The DUF2795 domain-containing protein, from bacteria, poses a mixed chemical problem. Acidic side chains on one helix lie beside a hydrophobic patch where the two ends of the chain meet, so a binder must cover nonpolar surface without leaving nearby charges buried and unpaired. The binder here is an antibody Fv. Nothing has been assayed: all structures and effects on binding are model predictions.

Target: MAKLNPIQVQKHLKGVDYPANREELIKRAQQNGADENAISVLQQIPDREYQAPTEVSEAVGDIV

Starting design: VH: QVQLQQSGAELVKPGASVKLSCTPSGFTSDIIVVQWVKQRPEQGLEWIGRIYLSSGNTKYDPKFQGKATITADTSSNTAYLQLSSLTSEDTAVYYCASREFLDDDDELGYYWGQGTTVTVSS VL: DIEMTQSPSSLGVSVGEKVTMSCKSSQNLFNSAFNINLLAWYQQKPGQSPKLLIYWASNRASGVPDRFTGTGSGTDFTLTISSVKAEDLAVYYCQQSLNGRYTFGAGTKLELK

Numbering is sequential along each chain, not by an antibody scheme. Binder residues are marked VH or VL, and all others are the target's. At the start, CDR-H2 faces Glu58 and Asp62, CDR-H3 reaches Pro6 and Val64, and CDR-L1 covers Leu4, Val41, Ile63 and Val64.

## Step 1

Computationally, the binder carrying histidine in place of VH Arg99 and tryptophan in place of VL Phe34 binds less well than the start. Tryptophan keeps the hydrophobic contacts and adds Asn5 and Val60, but the shorter histidine loses arginine's hydrogen bond to the Val64 backbone. That loss may outweigh the extra packing, though neither change is tested alone.

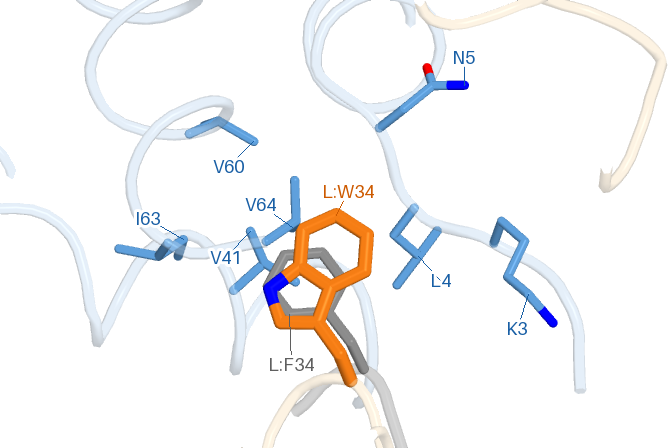
Tryptophan (orange) in place of VL Phe34 (gray), with target residues including Leu4, Val41, Ile63 and Val64 (blue). Only one of the repeated predictions is pictured each time, with dashes for its possible hydrogen bonds; the text follows the consensus of the predictions, so the two can differ.

## Step 2

With leucine in place of VH Tyr52, alanine in place of VH Ser54 and valine in place of VL Ile36, the binder is predicted to outperform the start. Leucine gives up tyrosine's hydrogen bonds but still lies against Glu58 and Asp62. Alanine settles against Thr54 and Glu58, and the backbone at VH 53 and 54 now hydrogen-bonds to Glu58, suggesting that smaller side chains let the loop sit closer. VL 36 trades Val64 for Lys3. All three changes are kept.

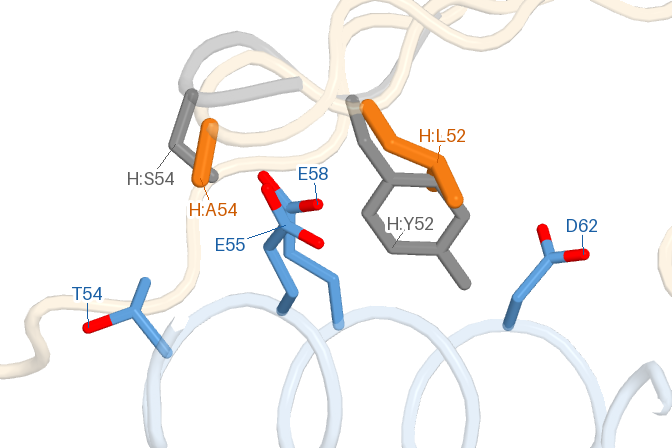
Leucine in place of VH Tyr52 and alanine in place of VH Ser54 near Thr54, Glu58 and Asp62, with the old binder overlaid on the new pose.

## Step 3

With histidine in place of VH Asp30 and phenylalanine in place of VH Ala54, predicted binding weakens. Histidine, like aspartate, only grazes Thr54. The phenyl ring adds Ala52 and Glu55 to alanine's contacts, but the salt bridge from VH Lys59 to Asp62 disappears, a plausible source of the loss.

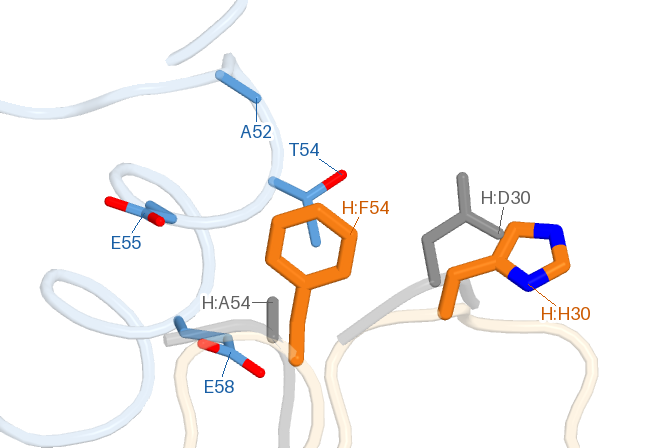
Phenylalanine in place of VH Ala54 and histidine in place of VH Asp30, with Ala52, Thr54, Glu55 and Glu58.

## Step 4

Leucine in place of VH Ile32 and isoleucine in place of VH Leu52 make predicted binding far weaker. VH Leu52 rests on Glu58 and Asp62 beforehand, while VH Ile32 is marginal. The variant cannot be placed reliably on the target, so there are no new contacts to explain the drop.

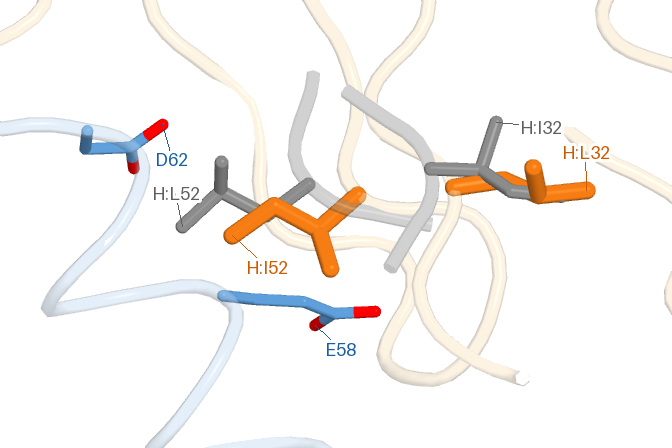
Isoleucine in place of VH Leu52 and leucine in place of VH Ile32, with Glu58 and Asp62.

## Step 5

Computationally, the binder carrying proline in place of VH Ile32, glutamate in place of VH Asp103 and asparagine in place of VL Ser97 compares favorably with the best design so far. Each position goes from little or no contact to a definite one: proline meets Glu58, the longer glutamate lies against Ile7, and asparagine's amide hydrogen-bonds to the Val64 backbone. Together these apparently outweigh the contacts VH Ile31 loses with Pro6, Ser57 and Glu58. All three are carried forward.

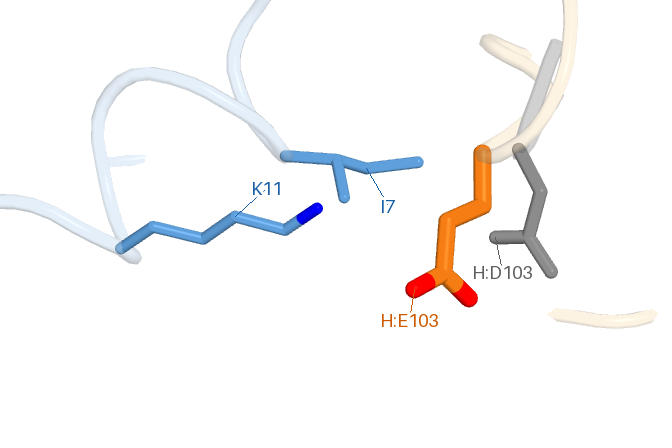
Glutamate in place of VH Asp103, with Ile7 and Lys11.

## Step 6

Given glutamate in place of VH Asp30 and isoleucine in place of VH Leu52, the binder is predicted to fall far below the best design so far. Again no reliable pose emerges. VH Asp30 is peripheral, and isoleucine is the change shared with step 4, so branching next to the backbone probably fits poorly against Glu58 and Asp62.

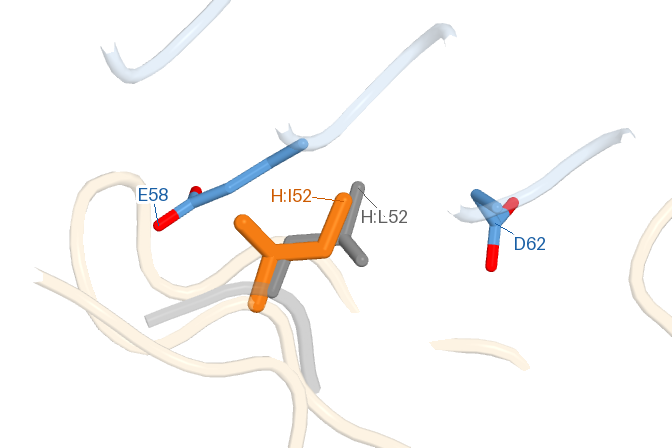
Isoleucine in place of VH Leu52, with Glu58 and Asp62.

## Step 7

With lysine in place of VH Pro32, histidine in place of VH Ser55 and valine in place of VL Asn97, modelled binding weakens sharply. Lysine adds contact with Ser57 and histidine with Arg48, but serine's hydrogen bonds to Glu58 vanish. Valine's side chain cannot bond to the Val64 backbone, and VH Lys59 releases Asp62. The new packing seems a poor trade for these polar links.

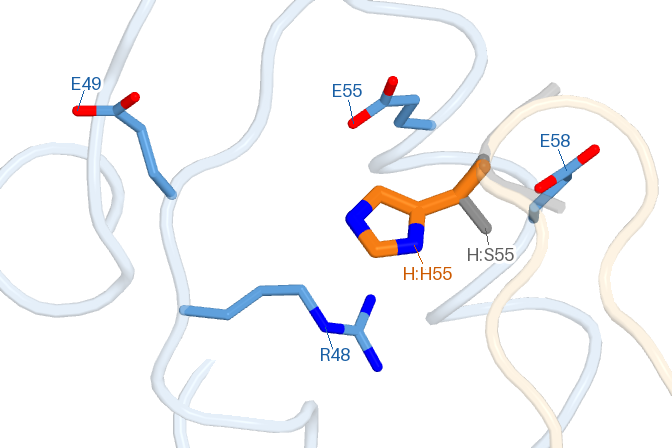
Histidine in place of VH Ser55, with Arg48, Glu49, Glu55 and Glu58.

## Step 8

Glutamate in place of VH Pro32, arginine in place of VH Ala54 and tryptophan in place of VH Phe101 make computed binding much weaker. The pose shifts. Glutamate loses proline's contact with Glu58, perhaps through charge repulsion, and arginine keeps only Thr54. Tryptophan holds Val64 but leaves Pro6 and Gly61, while VH Arg99 touches Val64 without its former hydrogen bond.

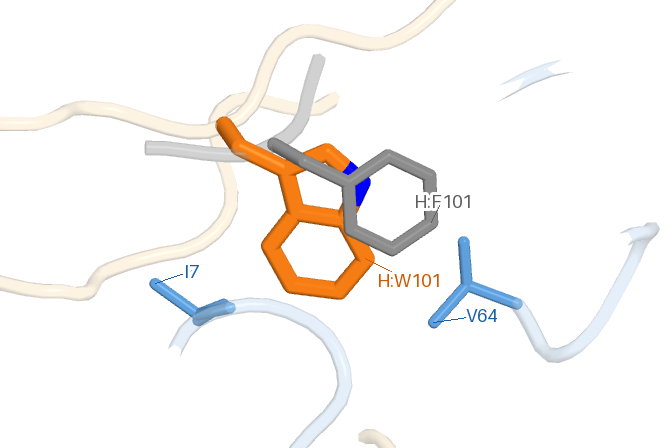
Tryptophan in place of VH Phe101 near Ile7 and Val64, with the old binder overlaid on the new pose.

## Step 9

Computationally, the binder carrying arginine in place of VH Gly56 and aspartate in place of VH Asn57 binds better than the best design so far. Neither new residue touches the target steadily, and the old asparagine only brushes Arg48. Nearby, VH Ala54 moves its packing from Glu55 to Glu58, but the contacts do not really explain the gain. Both changes are kept.

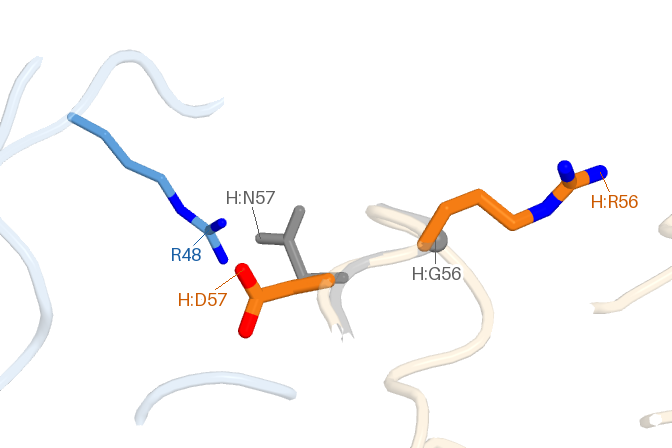
Aspartate in place of VH Asn57 and arginine in place of VH Gly56, with Arg48.

## Step 10

Assessed with glycine in place of VH Leu52, tyrosine in place of VH Ser55 and lysine in place of VL Gly100, the binder is predicted to underperform the best design so far by a wide margin. Glycine removes leucine's packing against Glu58 and Asp62. Tyrosine reaches Arg48 but lacks serine's side-chain bond to Glu58. The new lysine meets Asp62 without forming a salt bridge, and VH Lys59 loses its own.

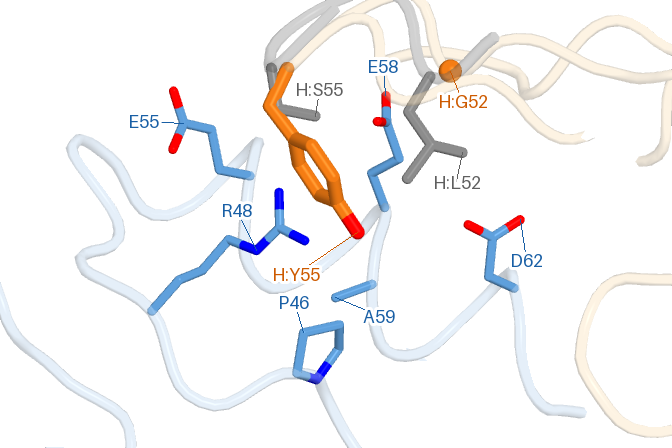
Tyrosine in place of VH Ser55 and glycine in place of VH Leu52, with Arg48, Glu55, Glu58 and Asp62.

## Step 11

With tyrosine in place of VH Arg50, methionine in place of VL Phe34 and lysine in place of VL Gly100, predicted binding weakens greatly. The changes remove a positive partner for Asp62 and the ring covering the hydrophobic patch. Either could matter, but the pose is too uncertain to tell.

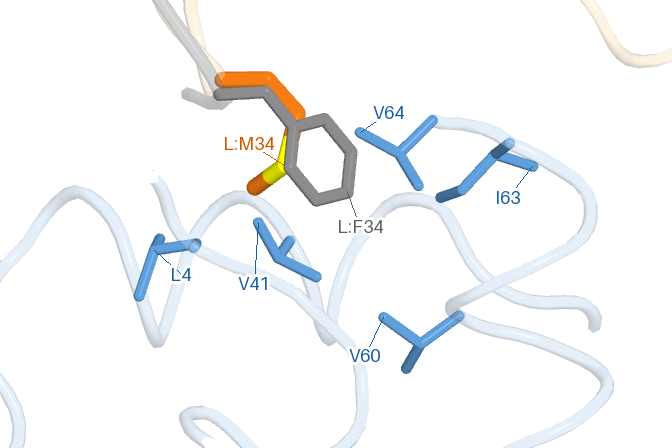
Methionine in place of VL Phe34, overlaid on the earlier pose, with Leu4, Val41, Val60, Ile63 and Val64.

## Step 12

Serine in place of VH Val33, aspartate in place of VL Asn35 and leucine in place of VL Arg101 leave predicted binding about the same. VL 35 swaps a glancing contact with Met1 for one with Lys3, and the other two make no lasting contact before or after. None is kept.

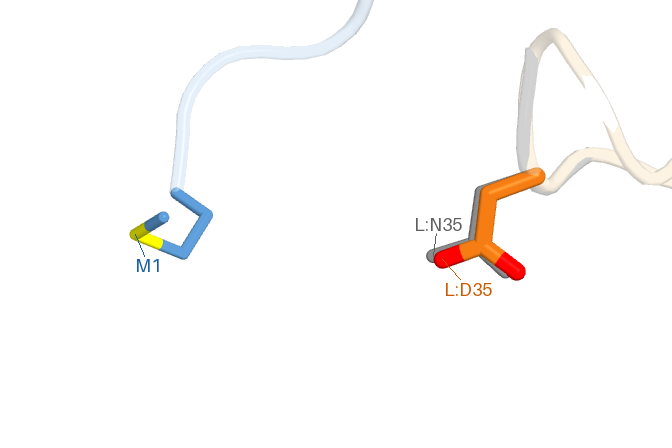
Aspartate in place of VL Asn35, with Met1.

## Step 13

Computationally, the binder carrying asparagine in place of VH Asp106, aspartate in place of VL Asn35 and tryptophan in place of VL Tyr102 binds comparably to the best design so far. The VL positions contribute little contact either way. VH 106 loses its salt bridge, hydrogen bond and packing with Lys3, suggesting that this pairing near the chain's end is worth little. The changes are dropped.

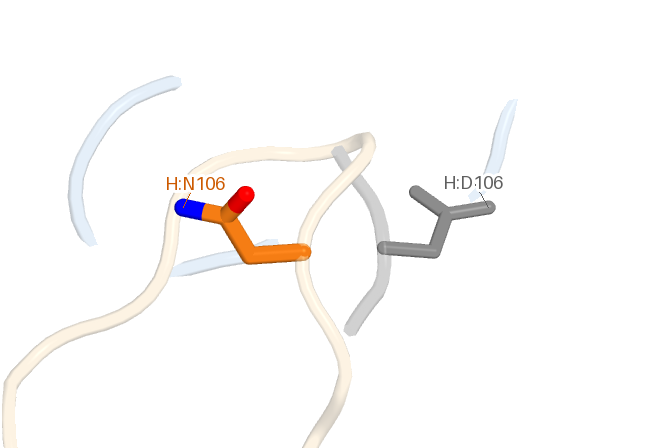
Asparagine in place of VH Asp106, with the old binder overlaid on the new pose and no target residue close enough to draw.

## Step 14

Given serine in place of VH Arg50, isoleucine in place of VH Ser55 and isoleucine in place of VL Ser32, the binder is expected to underperform the best design so far. Arginine's salt bridge to Asp62 is gone. VH Ile55 gains Arg48 and Tyr50 but has no hydroxyl for Glu58, so both acids lose a partner. VL 32 still only skims Asn37.

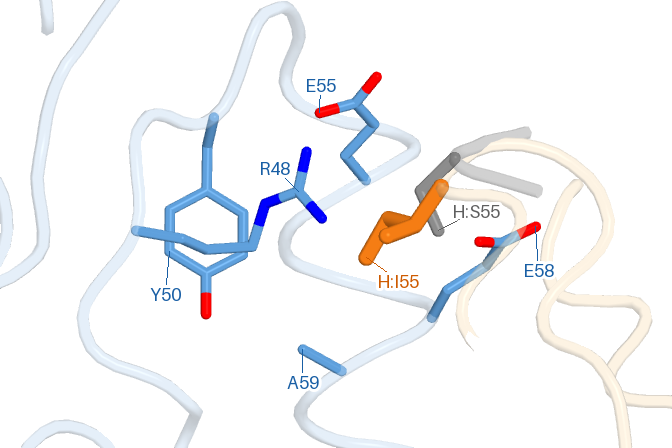
Isoleucine in place of VH Ser55, with Arg48, Tyr50, Glu55 and Glu58.

## Step 15

With asparagine in place of VH Asp57, tryptophan in place of VH Phe101 and serine in place of VL Asn97, modelled binding falls steeply. Tryptophan exchanges Gly61 for Ile7, and asparagine merely brushes Arg48. The Val64 backbone loses its bonds from both VL 97 and VH Arg99. The latter also breaks in step 8, so the larger ring may be disturbing it.

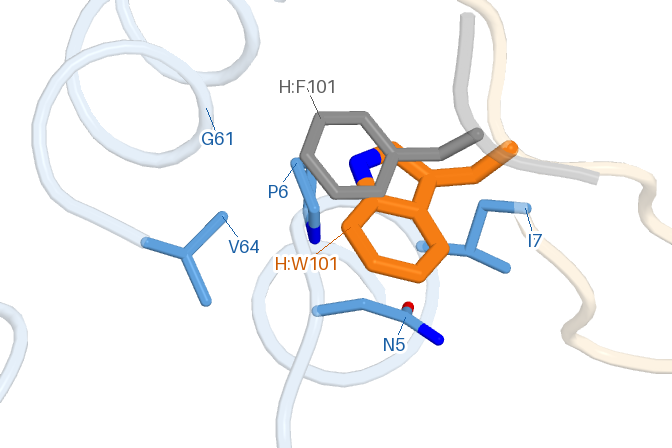
Tryptophan in place of VH Phe101, with Asn5, Pro6, Ile7, Gly61 and Val64.

## Step 16

Serine in place of VH Val33 and leucine in place of VL Arg101 make no appreciable difference to predicted binding. As in step 12, neither position holds a contact with the target, and neither change is adopted.

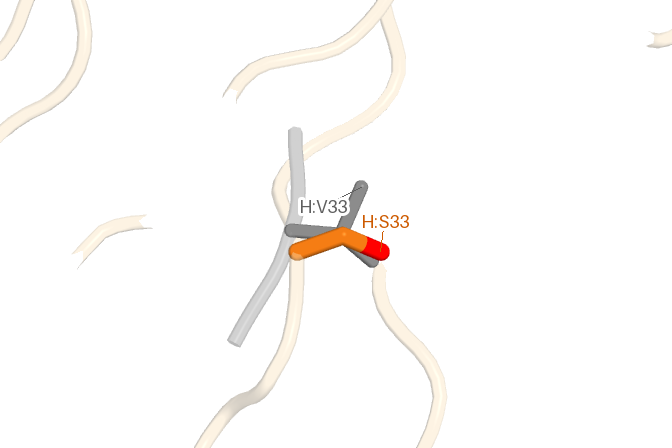
Serine in place of VH Val33, with no target residue near enough to show.

## Step 17

Computationally, the binder carrying glycine in place of VH Leu52, histidine in place of VL Leu38 and aspartate in place of VL Asn97 binds far less well than the best design so far. Histidine preserves the contact with Val64, but glycine again gives up the packing against Glu58 and Asp62. Aspartate loses the bond to the Val64 backbone, plausibly because it lacks the amide's hydrogen-bond donor.

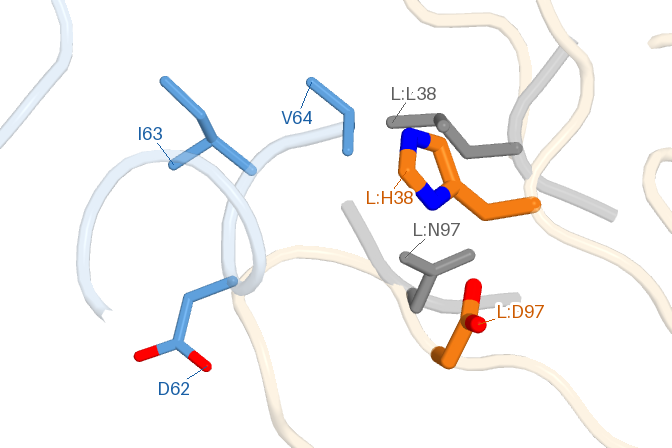
Histidine in place of VL Leu38 and aspartate in place of VL Asn97, with Asp62, Ile63 and Val64.

## Step 18

Assessed with isoleucine in place of VH Leu53, glutamine in place of VH Ser55 and valine in place of VL Gly100, the binder is predicted to perform far worse than the best design so far. The hydrogen bonds to Glu58 survive, and glutamine adds others to Arg48 and the Glu55 backbone. However, valine presses against Asp62, which glycine hardly reaches, and the VH Lys59 salt bridge breaks. Crowding this acid may be costly, though the contacts only partly explain so large a drop.

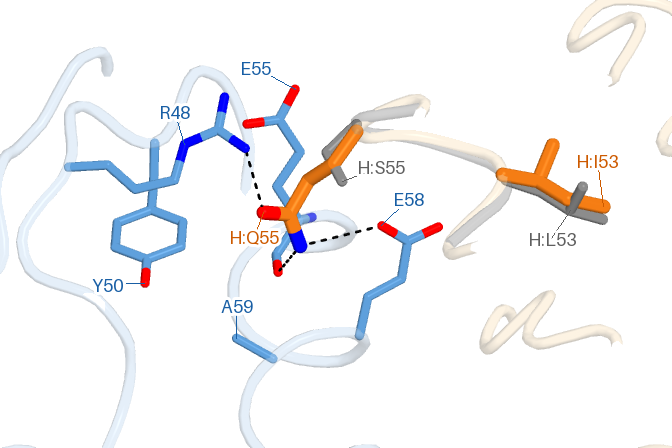
Glutamine in place of VH Ser55 and isoleucine in place of VH Leu53, with Arg48, Tyr50, Glu55 and Glu58.

## What this target wants

The best design overall comes from step 9, combines the changes of steps 2, 5 and 9, and is predicted to bind far better than the start, with a confidently modelled interface.

Final design: VH: QVQLQQSGAELVKPGASVKLSCTPSGFTSDIPVVQWVKQRPEQGLEWIGRILLASRDTKYDPKFQGKATITADTSSNTAYLQLSSLTSEDTAVYYCASREFLEDDDELGYYWGQGTTVTVSS VL: DIEMTQSPSSLGVSVGEKVTMSCKSSQNLFNSAFNVNLLAWYQQKPGQSPKLLIYWASNRASGVPDRFTGTGSGTDFTLTISSVKAEDLAVYYCQQNLNGRYTFGAGTKLELK

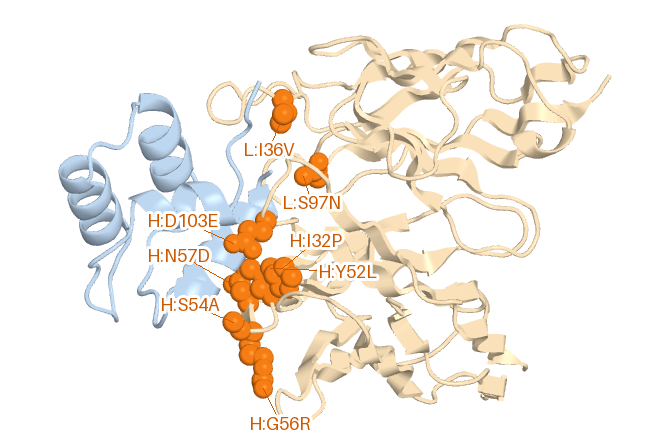
The final complex, with the target pale blue, the binder pale orange and side chains that differ from the start as orange spheres.

Because the changes come in groups, the preferences of single positions are inferences. Against the acidic helix, the predictions favor a compact CDR-H2 whose backbone bonds to Glu58, with leucine at VH 52, alanine at VH 54 and serine at VH 55. VH Pro32 packs alongside, and the positive VH Arg50 and VH Lys59 pair with Asp62.

Over the hydrophobic surface, they favor keeping phenylalanine at VL 34 and VH 101, with the hydrogen-bond donors VH Arg99 and VL Asn97 holding the Val64 backbone. VH 33 and 106 and VL 35, 101 and 102 appear to tolerate the changes tried.

The predictions disfavor designs with isoleucine or glycine at VH 52, larger residues at VH 54, VH 55 or VL 100, or tryptophan at VH 101. Above all, they argue against adding bulk at the expense of the polar links to Glu58, Asp62 and the Val64 backbone.